# Design review of a nanobody against the copper chaperone CopZ

The target was CopZ from an unclassified Chloroflexota organism: MSATSPTEETVRFPVRGMTCGSCVNRIMRAVGRIDGVTKVRVDLVGETTTVRREPALVSNAVLAAAVAEAGYDADLDAAEVIARGVDRSLLDRILGRS

The starting nanobody was: QVQLVESGGGLVQAGGSLRLSCAASGSISSFDVMGWYRQAPGKQRELVAVINTDGITSYADSVEGRSTISSDNAKNTVYLQLSSLKPEDTAVYYCNAMEVFLSPGLEIYQYWGQGTQVTVSS

Computed backbone of the complex, before any changes:
């Protein structure tokens, strides 16, 4: 459970040049080793990467540089911050309870 | 990748207690919901208890009043205390964690542990 990182956010951005499964692993490793990144998800078919990060530690420029180092092109100008969370109402819906 | 590792299962007499633990391995991860499901032989996997980041809980009717779920965010760990155990509680107990994204549409990603056996003898 997240408790002590109130500024943590999840960002999703396009990545061009991903054509195979090895691309996924390279991006995940390059981004995942960045201090302040806690989760990386790469969607090969959707051509996006989703990153949970501490924005004070990990800027969009740092993310773009890591993806470029892995050999791919991240479009951080198109990045979207993704809302997260579960309240009582949503929890009941997920569990099928009213 | 996230891995969930359960511990605390075992053999216990009816009326006894057990405390199950589930720790996420790897870098610090945050989940929106964590909890426990169980599956007895020949039965479908069923909810036991879950907890969200705000401490909101939900319990299956079969364990309500006999179970307490809690979390330790500093250790990225969730606990399930089971008491007044019955032979009917015999099952493999699975840790579950969910990431819940609300936009652009609802997306739920689930992660499961390998399970820990709880056996309650009469």
């Amino acid at each position: 459970m997240s408790a002590t990182s109130p500024t943590e956010e999840t960002v999703r951005f396009p990545v061009r040049g991903m054509t195979c499964g090895s691309c996924v692993n390279r991006i995940m490793r390059a981004v995942g080793r960045i201090d302040g990144v806690t989760k990386v998800r790469v969607d090969l078919v959707g051509e996006t990467t989703t990153v949970r990060r501490e924005p004070a530690l990990v800027s969009n420029a740092v993310l773009a540089a890591a993806v470029a180092e892995a050999g791919y092109d991240a479009d951080l100008d198109a990045a979207e911050v993704i809302a997260r969370g579960v309240d009582r109402s949503l929890l009941d819906r997920i569990l099928g309870r009213s | 990748q996230v891995q969930l590792v359960e511990s605390g299962g075992g053999l216990v007499q009816a009326g006894g207690s057990l405390r199950l633990s589930c720790a996420a391995s790897g870098s610090i991860s945050s989940f929106d919901v964590m909890g426990w499901y169980r599956q007895a032989p020949g039965k479908q996997r069923e909810l036991v208890a879950v907890i969200n980041t705000d401490g909101i809980t939900s319990y299956a009717d079969s364990v309500e009043g006999r179970s307490t779920i809690s979390s330790d965010n500093a250790k990225n760990t969730v606990y399930l205390q089971l008491s007044s155990l019955k032979p009917e509680d015999t099952a493999v107990y699975y840790c579950n964690a969910m990431e819940v994204f609300l936009s652009p549409g609802l997306e739920i990603y689930q992660y499961w542990g390998q399970g820990t056996q709880v056996t309650v003898s009469s």

The site combined target strands bearing Arg12, Lys39, Arg41 and Arg52, a loop from Glu80 to Asp87, and a helix presenting Leu90, Leu91, Ile94 and Leu95. In the starting nanobody, CDR1 lay by target Arg52 and Arg84, CDR2 faced the helix, and CDR3 reached strands, loop and helix. Residues are numbered sequentially along each chain, without an antibody scheme. All structures and binding outcomes here were predicted by computation, and none was measured.

Design 1. The predicted interaction between the target and the Met34Val/Glu99Gln variant suffered relative to the starting design, which was retained. Binder Glu99 had rested against target Lys39 and formed a salt bridge with Arg41, whereas binder Met34 had no steady contact. The variant could not be placed reliably. Glutamine keeps glutamate's shape without its charge, so a lost ion pair is a plausible cause, although Met34Val may have contributed.

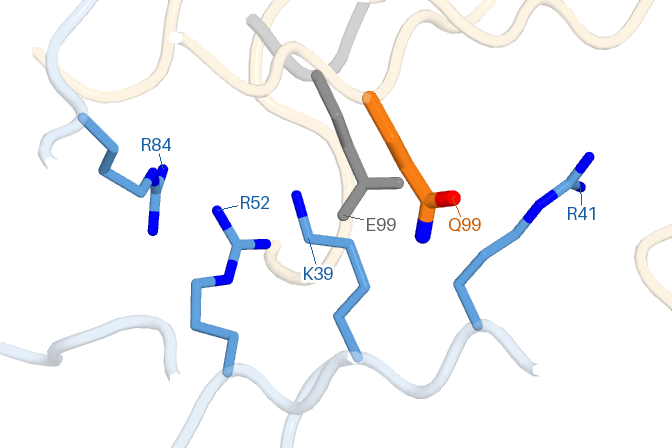
Glu99Gln beside target Lys39, Arg41, Arg52 and Arg84, with the old side chain gray, the new one orange and target residues blue. Dashes in these pictures mark polar contacts in a single prediction; the discussion ignores those that don't recur across predictions.

Design 2. Tyr59Trp/Glu99Asp/Glu107Arg/Ile108Met appeared to impair modelled binding and was dropped. Binder Glu99 and Glu107 had paired with target Arg41 and Arg12, Ile108 had touched target Ile94, and the Tyr59 backbone had hydrogen-bonded to target Arg97. No dependable arrangement emerged for the variant. Shortening one acid and reversing another's charge probably suited this basic surface poorly, but neither change was isolated.

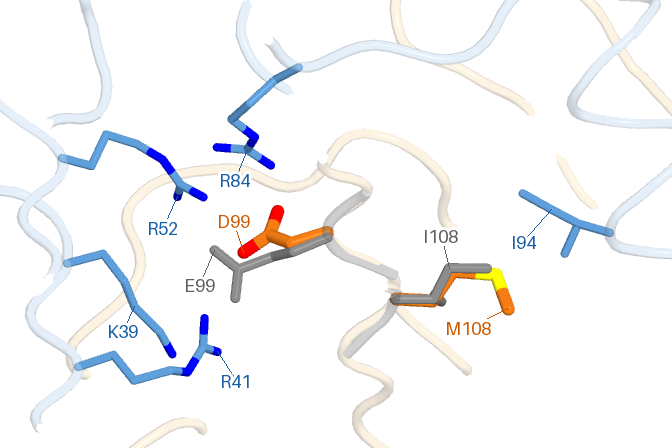
Glu99Asp and Ile108Met, laid onto the earlier design's pose, near target Lys39, Arg41 and Ile94.

Design 3. Ser30Asp was evaluated next, and the result was predicted to bind more tightly than the starting design. In CDR1, Ser30 had hydrogen-bonded to target Arg52. Aspartate made this a salt bridge and added a hydrogen bond from its backbone to target Arg84. As the only mutation it earned the credit, most likely by putting negative charge among arginines, and it was carried forward.

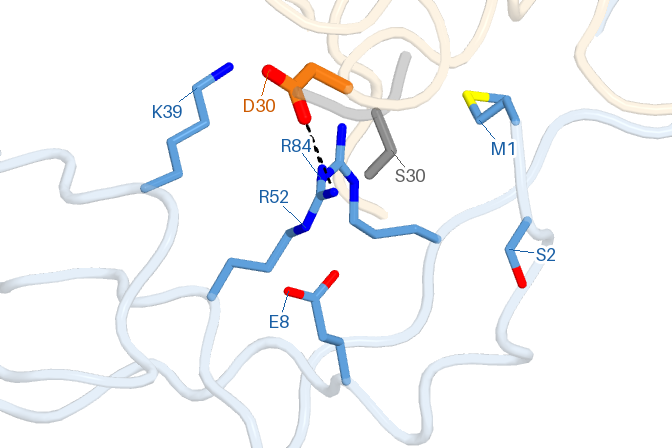
Ser30Asp with target Lys39, Arg52 and Arg84.

Design 4. The computed outcome of Leu102Met/Tyr109Ile was a loss against the best design so far, and neither CDR3 mutation was kept. Leu102 had shared a backbone hydrogen bond with target Ala83. Methionine lay against target Ala83, Arg84 and Leu90 but lacked that bond. Ile109 still touched target Arg41, yet binder Glu99 lost its salt bridge to that arginine. The added packing apparently did not repay the polar losses.

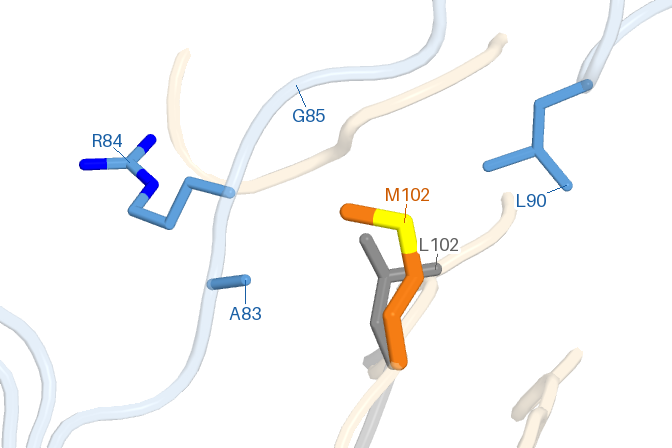
Leu102Met with target Ala83, Arg84, Gly85 and Leu90.

Design 5. The modelled interaction between the target and the Glu99Met/Val100Ile variant suffered greatly, and the pair was discarded. In the best design so far, Glu99 formed salt bridges with target Lys39, Arg41 and Arg84, while Val100 sat against target Val86 and Ile94. The variant's placement was uncertain. Methionine cannot pair with those charges, and isoleucine may have crowded the hydrophobic contact.

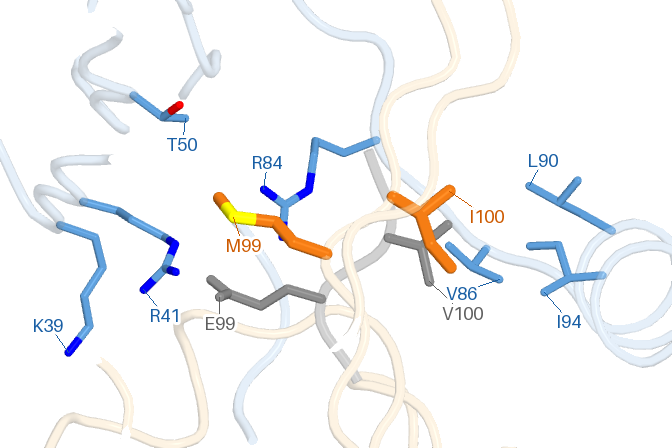
Glu99Met and Val100Ile with target Lys39, Arg41, Arg84, Val86 and Ile94.

Design 6. Ile28Val/Phe101Tyr/Pro104Ser/Glu107Asp appeared to improve predicted binding, and the whole set was carried forward. Tyr101 kept phenylalanine's contacts with target Ile82 and Arg84 and also reached Thr10 and Thr50 on the strands. Binder Val28 met target Thr38 and Lys39, where isoleucine had made no steady contact. Asp107 preserved the salt bridge to target Arg12, and position 104 stayed marginal. The binder's Val100 backbone also gained a hydrogen bond to target Arg84. Broader packing could explain the gain, but no single mutation can be credited.

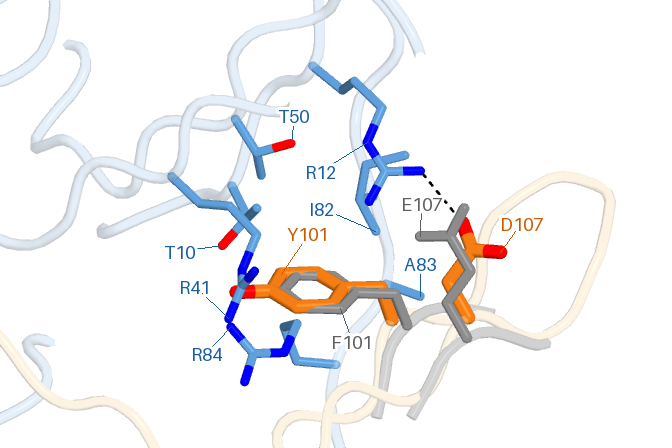
Phe101Tyr and Glu107Asp with target Thr10, Arg12, Thr50, Ile82 and Arg84.

Design 7. With Ser27Tyr/Val50Phe/Leu106Tyr/Asp107Tyr, the nanobody was expected to bind far more loosely than the best design so far, which stood. Tyr27 gained contact with target Lys39, and Tyr106 extended from target Leu90 to Arg93 and Ile94. However, Phe50 lost valine's contact with target Leu91, and Tyr107 replaced the salt bridge to target Arg12 with a hydrogen bond and packing. Aromatic bulk seemed a poor substitute for charge pairing and fit.

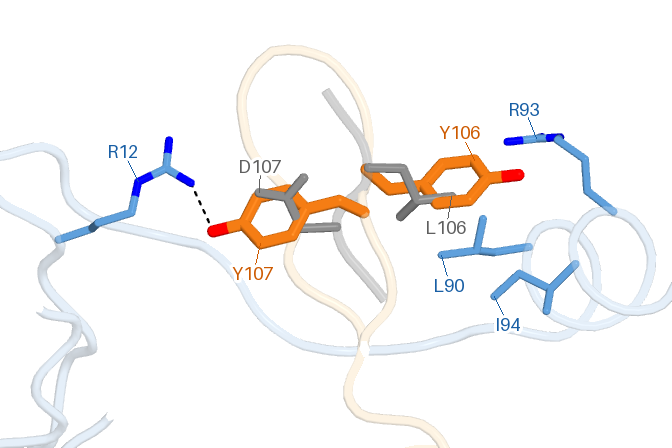
Leu106Tyr and Asp107Tyr with target Arg12, Leu90, Arg93 and Ile94.

Design 8. The predicted outcome of Ser103Gly for target engagement was essentially no change, so serine stayed for the next design. This CDR3 residue had only grazed target Arg12, Glu80 and Ile82, and glycine still brushed the latter two. Neighbouring binder Ser104 gained a backbone hydrogen bond to target Glu80 without evident benefit. The side chain at position 103 seemed to contribute little.

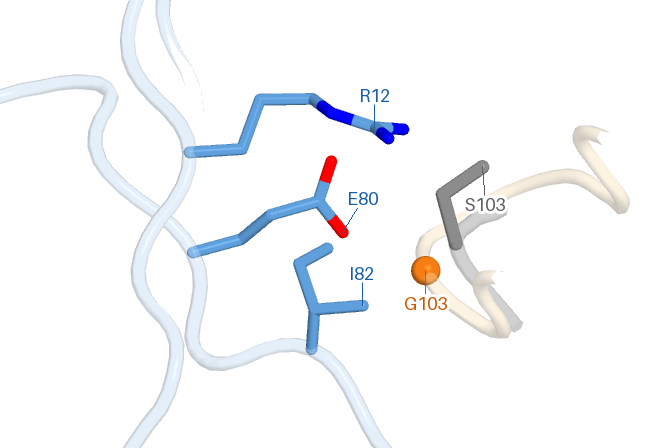
Ser103Gly with target Arg12, Glu80 and Ile82.

Design 9. The computed interaction between the target and the Val100Leu variant suffered severely, and valine was retained. Val100 had fitted against target Val86 and Ile94 while its backbone bonded to target Arg84. With leucine, no convincing complex was found. Leucine is also hydrophobic, but it is longer and branches farther from the backbone, which suggests a strict limit on size or shape here.

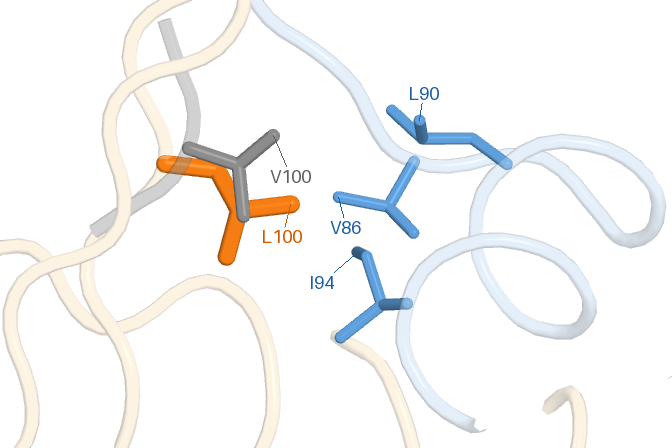
Val100Leu with target Val86, Leu90 and Ile94.

Design 10. Ser58Glu/Leu102Arg appeared to strengthen modelled binding, and both mutations were adopted. In CDR2, Ser58 had hydrogen-bonded to target Arg97. Glutamate instead paired with target Arg88 and lay against Leu91 and Leu95, despite the like charge of target Asp92 nearby. Binder Arg102 preserved leucine's backbone bond to target Ala83 and its packing with Ala83 and Leu90, adding hydrogen bonds to the target backbone at Arg84 and Gly85. Both long side chains can pack with their stems and bond with their tips, and either may have driven the gain.

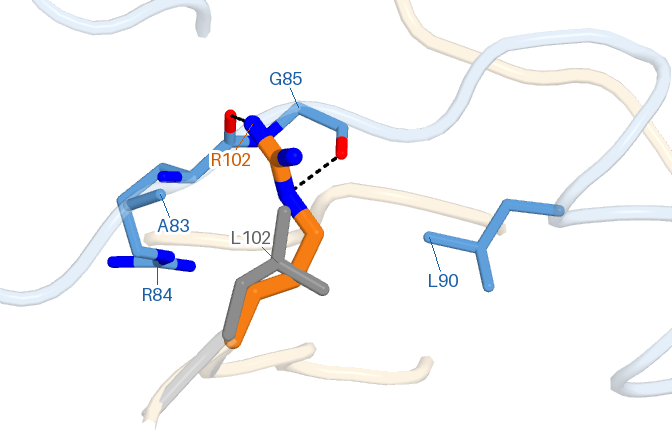
Leu102Arg with target Ala83, Arg84, Gly85 and Leu90.

Design 11. Asp54Glu/Ser103Gly was evaluated and gave a tighter predicted binder than the best design so far, which it replaced. Neither acid at CDR2 position 54 made steady contact, and position 103 remained peripheral. Binder Ser104 gained its backbone bond to target Glu80, while binder Val28 lost its packing with target Lys39. The same bond had brought no benefit in design 8, so the contacts do not explain this gain.

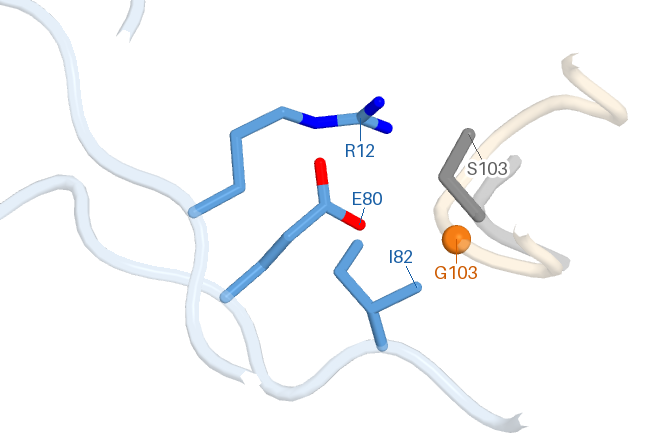
Ser103Gly beside target Arg12, Glu80 and Ile82.

Design 12. The modelled outcome of Val50Phe/Tyr101Asn/Arg102His/Tyr109Phe was a large loss, and the set was rejected. Val50 had touched target Leu91 and Leu95, Tyr101 had spanned the target's strands and loop, Arg102 had bonded to that loop, and Tyr109 had rested on target Arg41. The variant had no trustworthy placement. Removing the ring at 101 or enlarging position 50 could have mattered, but the causes cannot be separated.

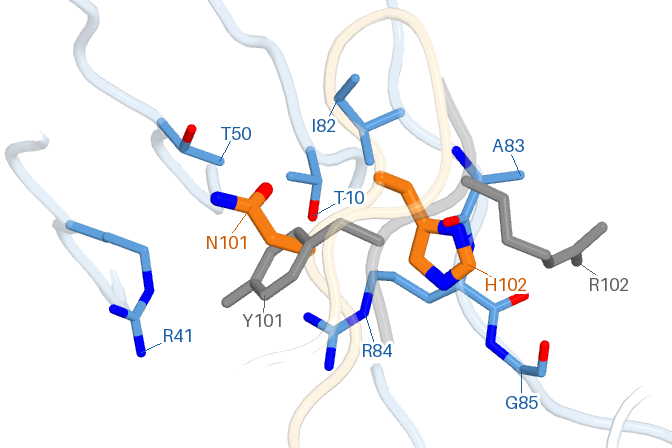
Tyr101Asn and Arg102His, laid onto the earlier design's pose, near target Thr10, Thr50, Ile82, Ala83 and Arg84.

Design 13. The predicted interaction between the target and the Phe31Ile/Thr53Leu variant suffered heavily, and neither mutation was kept. The original residues, in CDR1 and CDR2, had no steady target contact. Both replacements touched target Met1, and Leu53 also met target Ser2. Binder Ser29 gained a hydrogen bond to target Arg52, while binder Asp32 lost one to the backbone of target Gly85. These shifts hardly explain so large a loss; altered loop shape is one possibility.

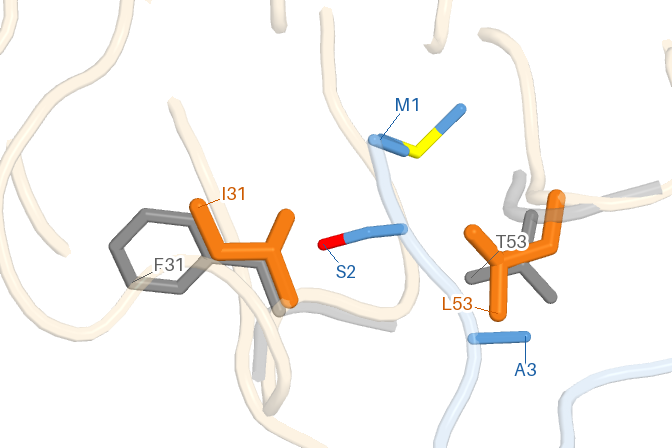
Phe31Ile and Thr53Leu with target Met1, Ser2 and Ala3.

Design 14. Val28Ile/Arg102Ile appeared to weaken computed binding and was set aside. Ile102 kept the backbone bond to target Ala83 and the packing with Ala83 and Leu90, but its nonpolar side chain could not bond to target Arg84 and Gly85. Position 28, previously marginal, now touched target Met1, and binder Asp30 lost its contact with target Lys39 and salt bridge to Arg84. The polar losses were the likely cause, though either mutation could have contributed.

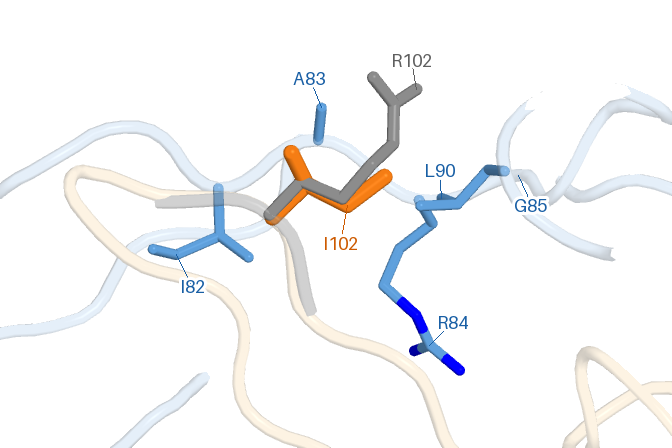
Arg102Ile with target Ala83, Arg84, Gly85 and Leu90.

Design 15. With Asp30Asn/Tyr111Gly, the nanobody was predicted to bind far more loosely than the best design so far, which was retained. Asn30 made hydrogen bonds to target Arg52 and, through its backbone, Arg84, but lacked aspartate's salt bridges to both. In CDR3, glycine removed the hydrogen bond from Tyr111 to target Arg41. Binder Leu47 also lost contact with target Arg97. Weaker pairing with the arginines probably drove the decline.

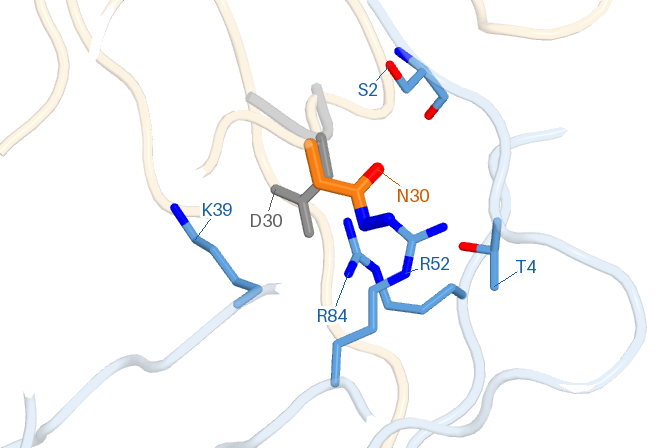
Asp30Asn with target Lys39, Arg52 and Arg84.

Design 16. The predicted outcome of Val28Ile/Asp30Ser for target engagement was a loss, and these reversions were not adopted. Position 28 was peripheral with either residue. Ser30 hydrogen-bonded to target Arg52 and kept the backbone bond to Arg84, but gave up the salt bridges and the contact with target Lys39. Together with designs 3 and 15, this suggested that hydrogen bonding could not replace charge at position 30.

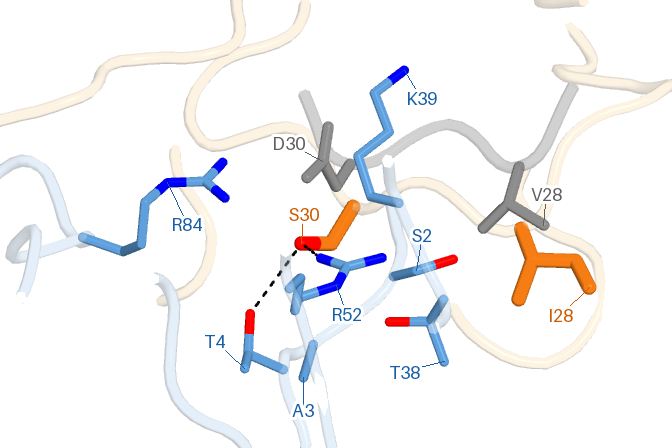
Val28Ile and Asp30Ser with target Thr38, Lys39, Arg52 and Arg84.

The best overall was design 11, which carried Ile28Val/Ser30Asp/Asp54Glu/Ser58Glu/Phe101Tyr/Leu102Arg/Ser103Gly/Pro104Ser/Glu107Asp. It was predicted to bind far better than the starting nanobody, and its interface was modelled with confidence.

Its sequence was: QVQLVESGGGLVQAGGSLRLSCAASGSVSDFDVMGWYRQAPGKQRELVAVINTEGITEYADSVEGRSTISSDNAKNTVYLQLSSLKPEDTAVYYCNAMEVYRGSGLDIYQYWGQGTQVTVSS

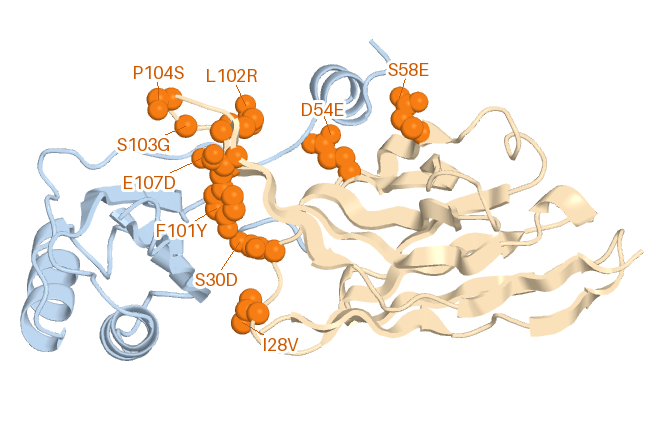
The whole final complex, with the target pale blue, the binder pale orange and side chains that differ from the start as orange spheres.

The predictions favored acids facing the target's basic residues. The clearest case was binder Asp30 against target Arg52 and Arg84. Combined mutations also supported Glu99 against target Lys39 and Arg41, an acid at 107 against target Arg12, and possibly Glu58 against target Arg88. On the hydrophobic patch they favored compact side chains, above all binder Val100 against target Val86 and Ile94, and probably Val50 against target Leu91 and Leu95. Along the target loop, the preferred design used Tyr101 for broad packing and Arg102 for bonds to the backbone, while binder Tyr109 and Tyr111 engaged target Arg41.

The predictions argued against neutralizing the acids at 30, 99 and 107, enlarging either valine, or replacing binder Phe31 and Thr53 together merely because they lacked contacts. Above all, they disfavored extra packing gained at the cost of a salt bridge or a hydrogen bond to the target's backbone.